Minibinder designs against a hemerythrin domain-containing protein from Actinomycetes

Target sequence: MTDVIKLITDDHRAMEKLFDRVKKERDRRPELLREVAAMLTAHSRAEEERVYPIVAKEAEERGKVHHGVEEHQEAEELLHELEKLDPAGDEFDGRFREFVEAVKHHVEEEESEILPSLRDAVGKQRLEQLGQAFTDRREQELAGHKAGAKGRTRDELYQEAREMDISGRSGMKKDELAEAVEREKDL

Starting binder sequence: DLDEETLYFLYIIFRALIDELREELRRLYRRARRGGGSRRSRRRMRRAERRLRFYQRLFREVLRERYDN

Predicted starting complex, target first:
Amino acid sequence: MTDVIKLITDDHRAMEKLFDRVKKERDRRPELLREVAAMLTAHSRAEEERVYPIVAKEAEERGKVHHGVEEHQEAEELLHELEKLDPAGDEFDGRFREFVEAVKHHVEEEESEILPSLRDAVGKQRLEQLGQAFTDRREQELAGHKAGAKGRTRDELYQEAREMDISGRSGMKKDELAEAVEREKDL
Amino acid sequence: DLDEETLYFLYIIFRALIDELREELRRLYRRARRGGGSRRSRRRMRRAERRLRFYQRLFREVLRERYDN
């Protein structure tokens, strides 16, 4: 049973490694950005729903929690703008740096202020309970991303494949449509 | 004004709406990059962008109500 502070900081290190890959692996940026989006969303939702309420109430840090959620919103807005750009285009590198700096700033504040305040306010058993709650919510969010294509009917997948202009879609079974749609999202 | 439970409910709803709109926009941007941008598709993108900004604004109000002292 791992405490929530360890789990959150492990996620932060994993995101930093993923950012390095986006910087270096230019030909894989579309799929790596989707991984960034999934990890950032799952991490942020788990914090906002299962950890931050305890920090606000039990550590009495409402202002820091408000700021932390605003920083999640800012990072997500920067990622949204980044996702509009051509990964090979001239603007991408600068916008990606801006996004990474916003996440890094948030991570530094969270690790130096929010997480120590939580540790000071609650005991080890409570931290482990929060760790389980964080993990459950994070996994739920990640599973929702994967289930999107699998949970759809053939007709829904066919319409998405048509919008994506996937060739041969009329002869595909549901599973083939789901695989084709997911492959196209990686491009 | 609103009680804590109602603010949490609004928080969850607006977060979900924002996330759904972002996912819709990701799909539309991918299509546009492939050169499949129609007039209808561009109108759908603009409408989704307006709704996203609207719900982001409401979400910020809920944050202020929920966490400002």

All structures and outcomes here are computed predictions, and none has been tested experimentally.

Design 1. The edit D19M, in the first helix of the starting binder, is predicted to weaken binding. Asp19 forms a salt bridge with the target's Arg45, despite sitting near the target's acidic Glu76 and Glu141. Methionine cannot make that bridge, and it lies against the target's Glu77 and His80 in a different binding pose, which suggests that the charge pair helps position the helix. The starting binder remains the template, the best design so far and the base for the next edit.

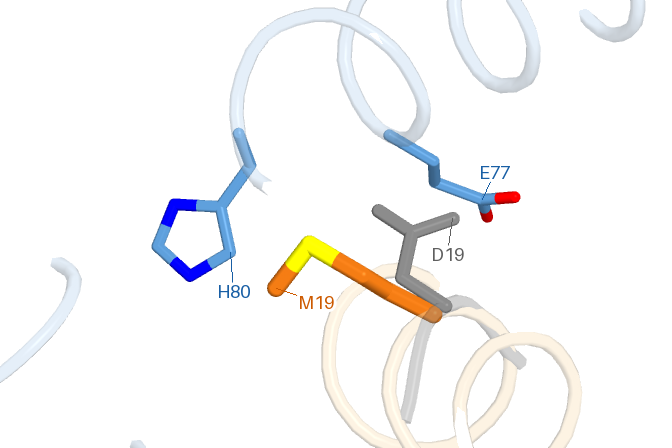
D19M with target Glu77 and His80, the old binder overlaid on the new pose; in the close-ups, old side chains are gray, new ones orange and target residues blue. Dashes in these pictures mark polar contacts in a single prediction; the discussion ignores those that don't recur across predictions.

Design 2. I12L, also in the first helix, makes essentially no computed difference. Isoleucine and leucine both rest against the target's Glu49, so this contact appears to accept either branching pattern. The template keeps Ile12.

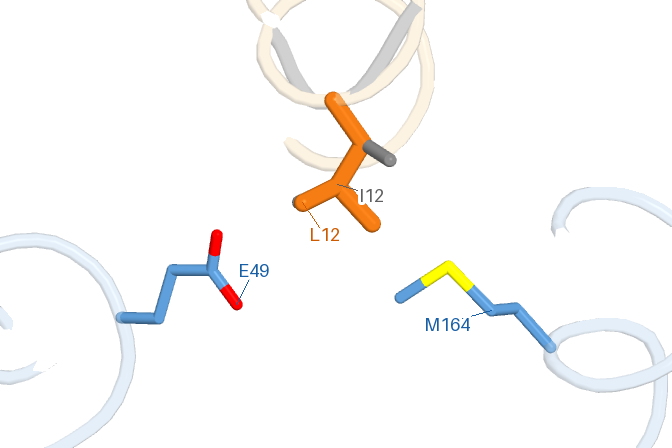
I12L with target Glu49 and Met164, the old binder overlaid on the new pose.

Design 3. Y11E and Y29H together are strongly disfavored by the calculation. In the template's first helix, Tyr11 packs against and hydrogen-bonds to the target's Glu48, while Tyr29 lies on the target's His80 and Lys84. The variant has no reliable predicted placement, so its contacts cannot be read. A glutamate next to Glu48 would plausibly be repelled, but the effects of the two edits cannot be separated. Neither is kept.

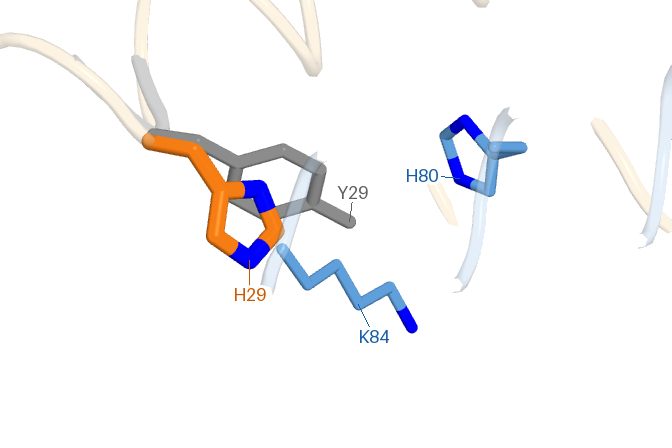
Y29H with target His80 and Lys84, the variant overlaid on the template's pose.

Design 4. With Q56K and F59Y in the second helix, the predicted effect is negative. Gln56 only grazes the target's Gln73 and Glu77, whereas Lys56 forms a salt bridge with Glu77. Phe59 packs on the target's Val69 and Gln73, but Tyr59 retains only Gln73. Elsewhere, binder Arg31 gains a bridge to target Asp165, and binder Glu49 loses its bridge to target Lys84. Losing the nonpolar contact with Val69 may outweigh the new charge pairs, though neither edit is tested alone. The template stands.

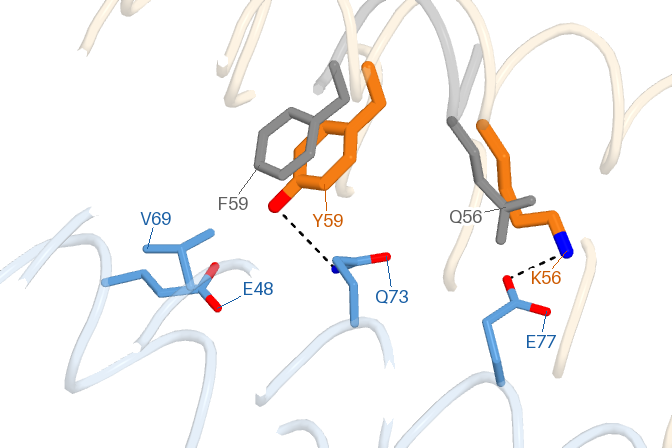
Q56K and F59Y with target Glu48, Val69, Gln73 and Glu77.

Design 5. The combination of R34T and Y67L underperforms in silico. Binder position 34 has no lasting target contact as either arginine or threonine. Tyr67, at the end of the second helix, covers the target's Ala56, Val65 and His66; leucine keeps the last two but trades Ala56 for Tyr52 and Pro53. The pose shifts, and binder Arg15 loses its salt bridge to target Glu48. The smaller side chain at 67 may seat the helix differently, although R34T could also contribute. Both edits are dropped.

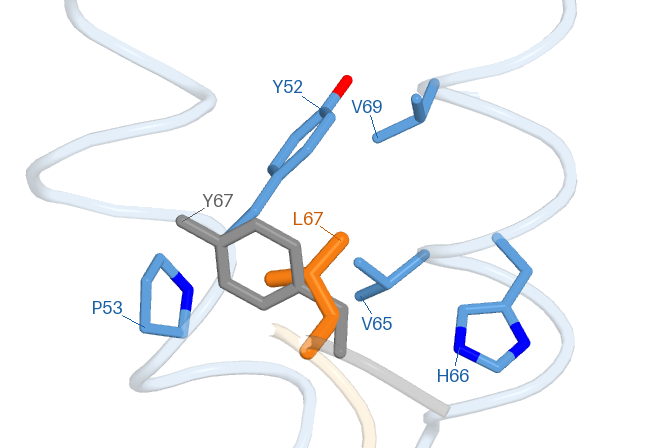
Y67L with target Tyr52, Pro53, Val65, His66 and Val69, the old binder overlaid on the new pose.

Design 6. For E49N, in the binder's second helix, the predicted effect is neutral. Binder Glu49 hydrogen-bonds to the target's His80 and pairs with its Lys84. The shorter, uncharged asparagine merely brushes His80, while binder Tyr11 picks up contact with target Val69. The lost polar contacts seem dispensable, perhaps because water competes for them. The template is unchanged.

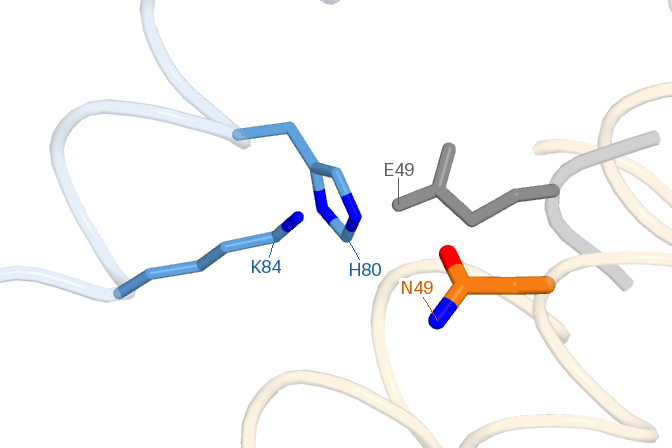
E49N with target His80 and Lys84.

Design 7. Y29Q performs about as well as the template in silico. Glutamine gives up the ring's packing on the target's His80 and Lys84 and makes only glancing contact with these and Glu83. The pose shifts, bringing binder Leu10 and Phe14 onto target Leu177 and letting binder Arg15 hydrogen-bond to target Gln73. These gains may offset the loss. Tyr29 stays.

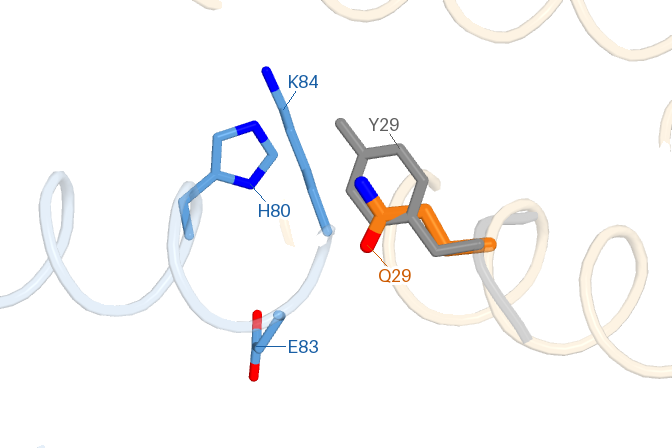
Y29Q with target His80, Glu83 and Lys84, the old binder overlaid on the new pose.

Design 8. Y11F with A16R, both in the first helix, is computed to be favorable. Phe11 lacks tyrosine's hydrogen bond to the target's Glu48 but still packs there, and it also reaches the target's Val69, a good partner for a nonpolar ring. Ala16 has no steady contact, and Arg16 only comes near the target's like-charged Arg137. Binder Tyr67 also gains packing on target Arg62. The contacts point toward Phe11 as the helpful edit, but no design isolates it. Both edits enter the template.

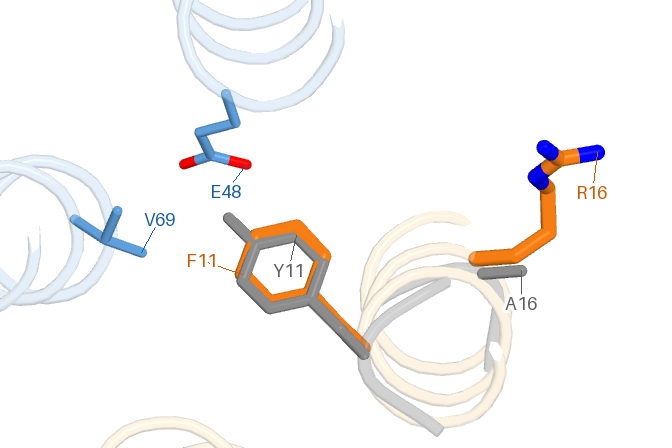
Y11F and A16R with target Glu48 and Val69.

Design 9. The second-helix edits E49M and L63I are predicted to weaken binding greatly. Met49 has only slight contact with the target's Lys84, in place of glutamate's bonds to Lys84 and His80. Ile63 touches the target's His66 and Val69 just as Leu63 does. Since design 6 gives up the same polar bonds at no evident cost, the contacts do not explain so large a drop. Isoleucine's β-branch may fit this helical site poorly, or methionine may be unsuitable at 49. Neither edit is carried forward.

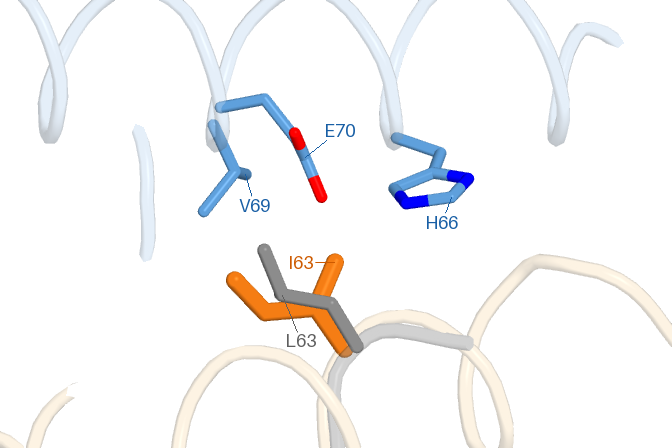
L63I with target His66, Val69 and Glu70.

Design 10. R22Y, in the first helix, outperforms the template in silico. Arg22 forms a salt bridge with the target's Glu76 but also sits close to the target's positive Arg45. Tyr22 packs on Glu76 and His80 and hydrogen-bonds to Glu77 of the target. Relief of the repulsion and the added ring packing probably account for the gain, which comes even though binder Leu52, Arg60 and Tyr67 lose contacts with target His80, Glu77 and Arg62, respectively. This design becomes the template.

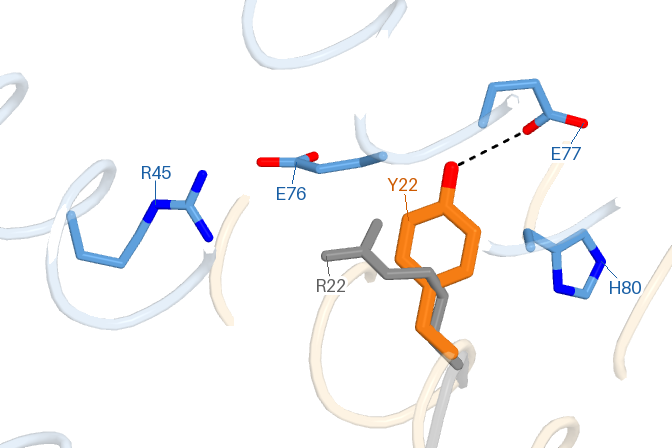
R22Y with target Arg45, Glu76, Glu77 and His80.

Design 11. The calculation is indifferent to R53N. Arg53, on the second helix, bridges to the target's Glu77 and Glu81 while lying near its Lys84, and asparagine makes no persistent contact. Attraction and repulsion may roughly cancel at this site. The template retains Arg53.

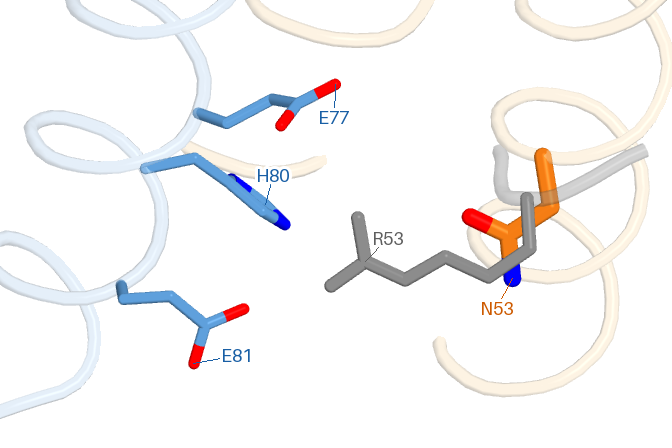
R53N with target Glu77, His80 and Glu81.

Design 12. R31H leaves predicted binding about where it is. Arg31, late in the first helix, pairs with Glu184 near the target's C terminus, whereas histidine just skims the target's Met164. This outlying salt bridge appears to add little, and the edit is not adopted.

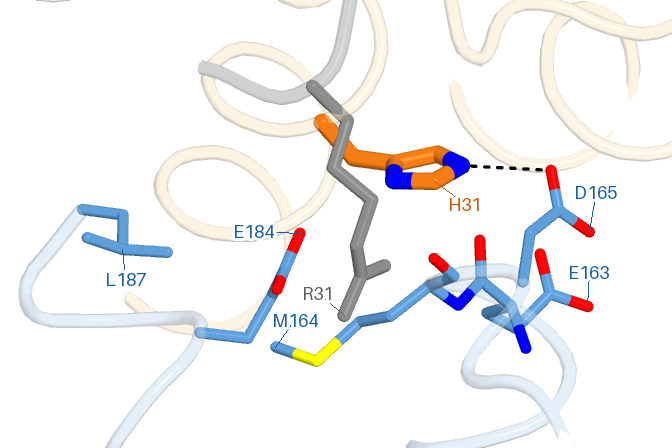
R31H with target Glu163, Met164, Asp165, Glu184 and Leu187.

Design 13. The predicted effect of R15I is strongly negative. From the first helix, Arg15 forms salt bridges with the target's Glu48 and Glu76 and packs along its Arg45 despite their shared charge. With isoleucine, the binder has no dependable modelled pose. A short nonpolar side chain cannot engage these glutamates, so the result suggests that Arg15 is an anchor. It remains in the template.

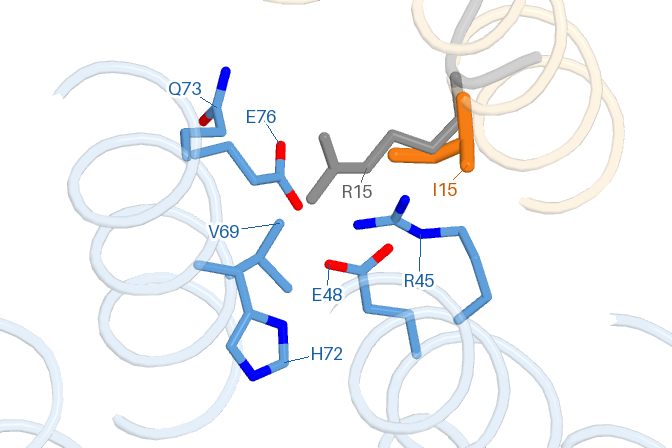
R15I with target Arg45, Glu48, Val69, His72, Gln73 and Glu76, the variant overlaid on the template's pose.

Design 14. L25Q and R60Q, one in each helix, are computed to be highly unfavorable together. Gln25 keeps leucine's packing on the target's His80 and adds a hydrogen bond to it. Gln60 hydrogen-bonds to the target's Gln73, which Arg60 scarcely reaches. However, binder Tyr22 loses its packing on target Glu76, and binder Arg33 loses its hydrogen bond to the backbone of target Glu83. A polar residue at 25 may unsettle the neighboring packing, but the cause cannot be assigned to one edit. The template is retained.

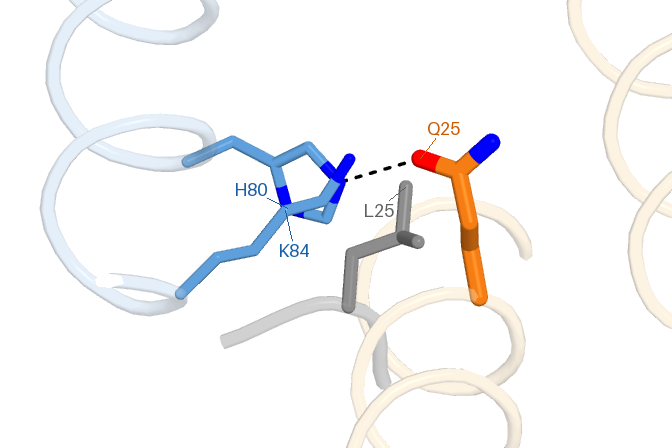
L25Q with target His80 and Lys84.

Design 15. Pairing F11N with R66Q underperforms by a wide margin in silico. Asn11 loses the ring's contacts with the target's Glu48 and Val69, and Gln66, near the end of the second helix, loses a backbone hydrogen bond with the target's Arg62. Neither new residue holds a steady contact. New contacts from binder Tyr8 to target Glu49 and from binder Leu52 to target His80 apparently do not compensate. As in design 3, removing the ring at 11 accompanies a large drop, again alongside a second edit. Both edits are discarded.

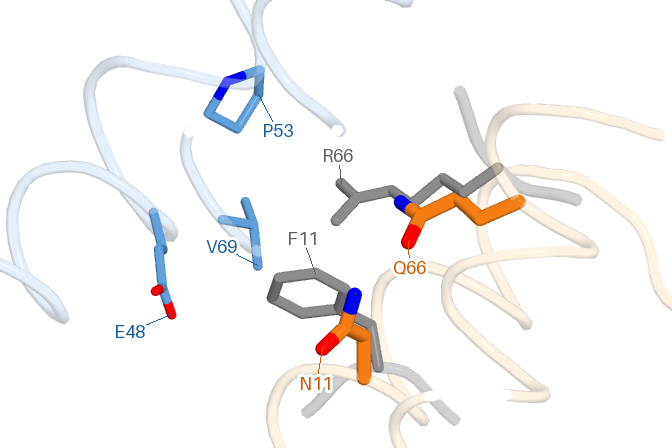
F11N and R66Q with target Glu48, Pro53 and Val69.

The best overall is design 10, which carries Y11F, A16R and R22Y. It far outperforms the starting binder in silico, and its interface is predicted with confidence.

Final binder sequence: DLDEETLYFLFIIFRRLIDELYEELRRLYRRARRGGGSRRSRRRMRRAERRLRFYQRLFREVLRERYDN

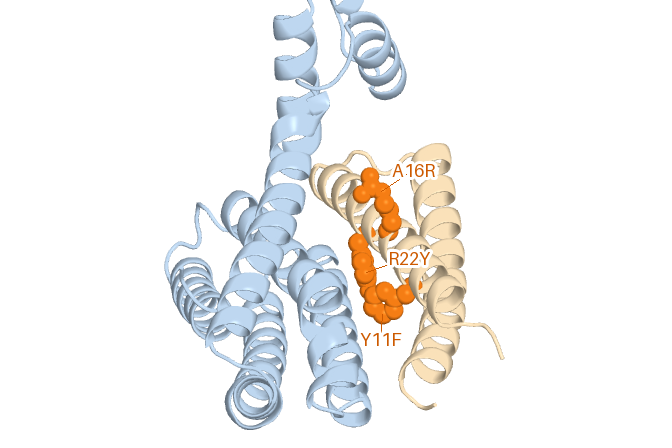
The whole final complex, with the target in pale blue, the binder in pale orange and the side chains that differ from the start as orange spheres.

Against this target, the predictions favor a binder that combines specific charge pairs with ring packing. On the first helix, they favor arginine at 15 for the target's Glu48 and Glu76, aspartate at 19 for its Arg45, and tyrosine over arginine at 22 for its Glu76, Glu77 and His80. Evidence from paired edits, which is less certain, supports an aromatic ring at binder position 11 and leucine at 25, along with Phe59, Leu63 and Tyr67 over the target surface around Val65, His66 and Val69.

Binder positions 12, 29, 31, 49 and 53 each tolerate the substitution tested alone, with no predicted gain. The calculations argue against replacing the charges at 15 and 19 with nonpolar side chains and, more tentatively, against polar replacements at 11 and 25. They also caution against trading packing for extra hydrogen bonds or salt bridges, since the designs that add such bonds at 25, 56 or 60 are all predicted to bind less well.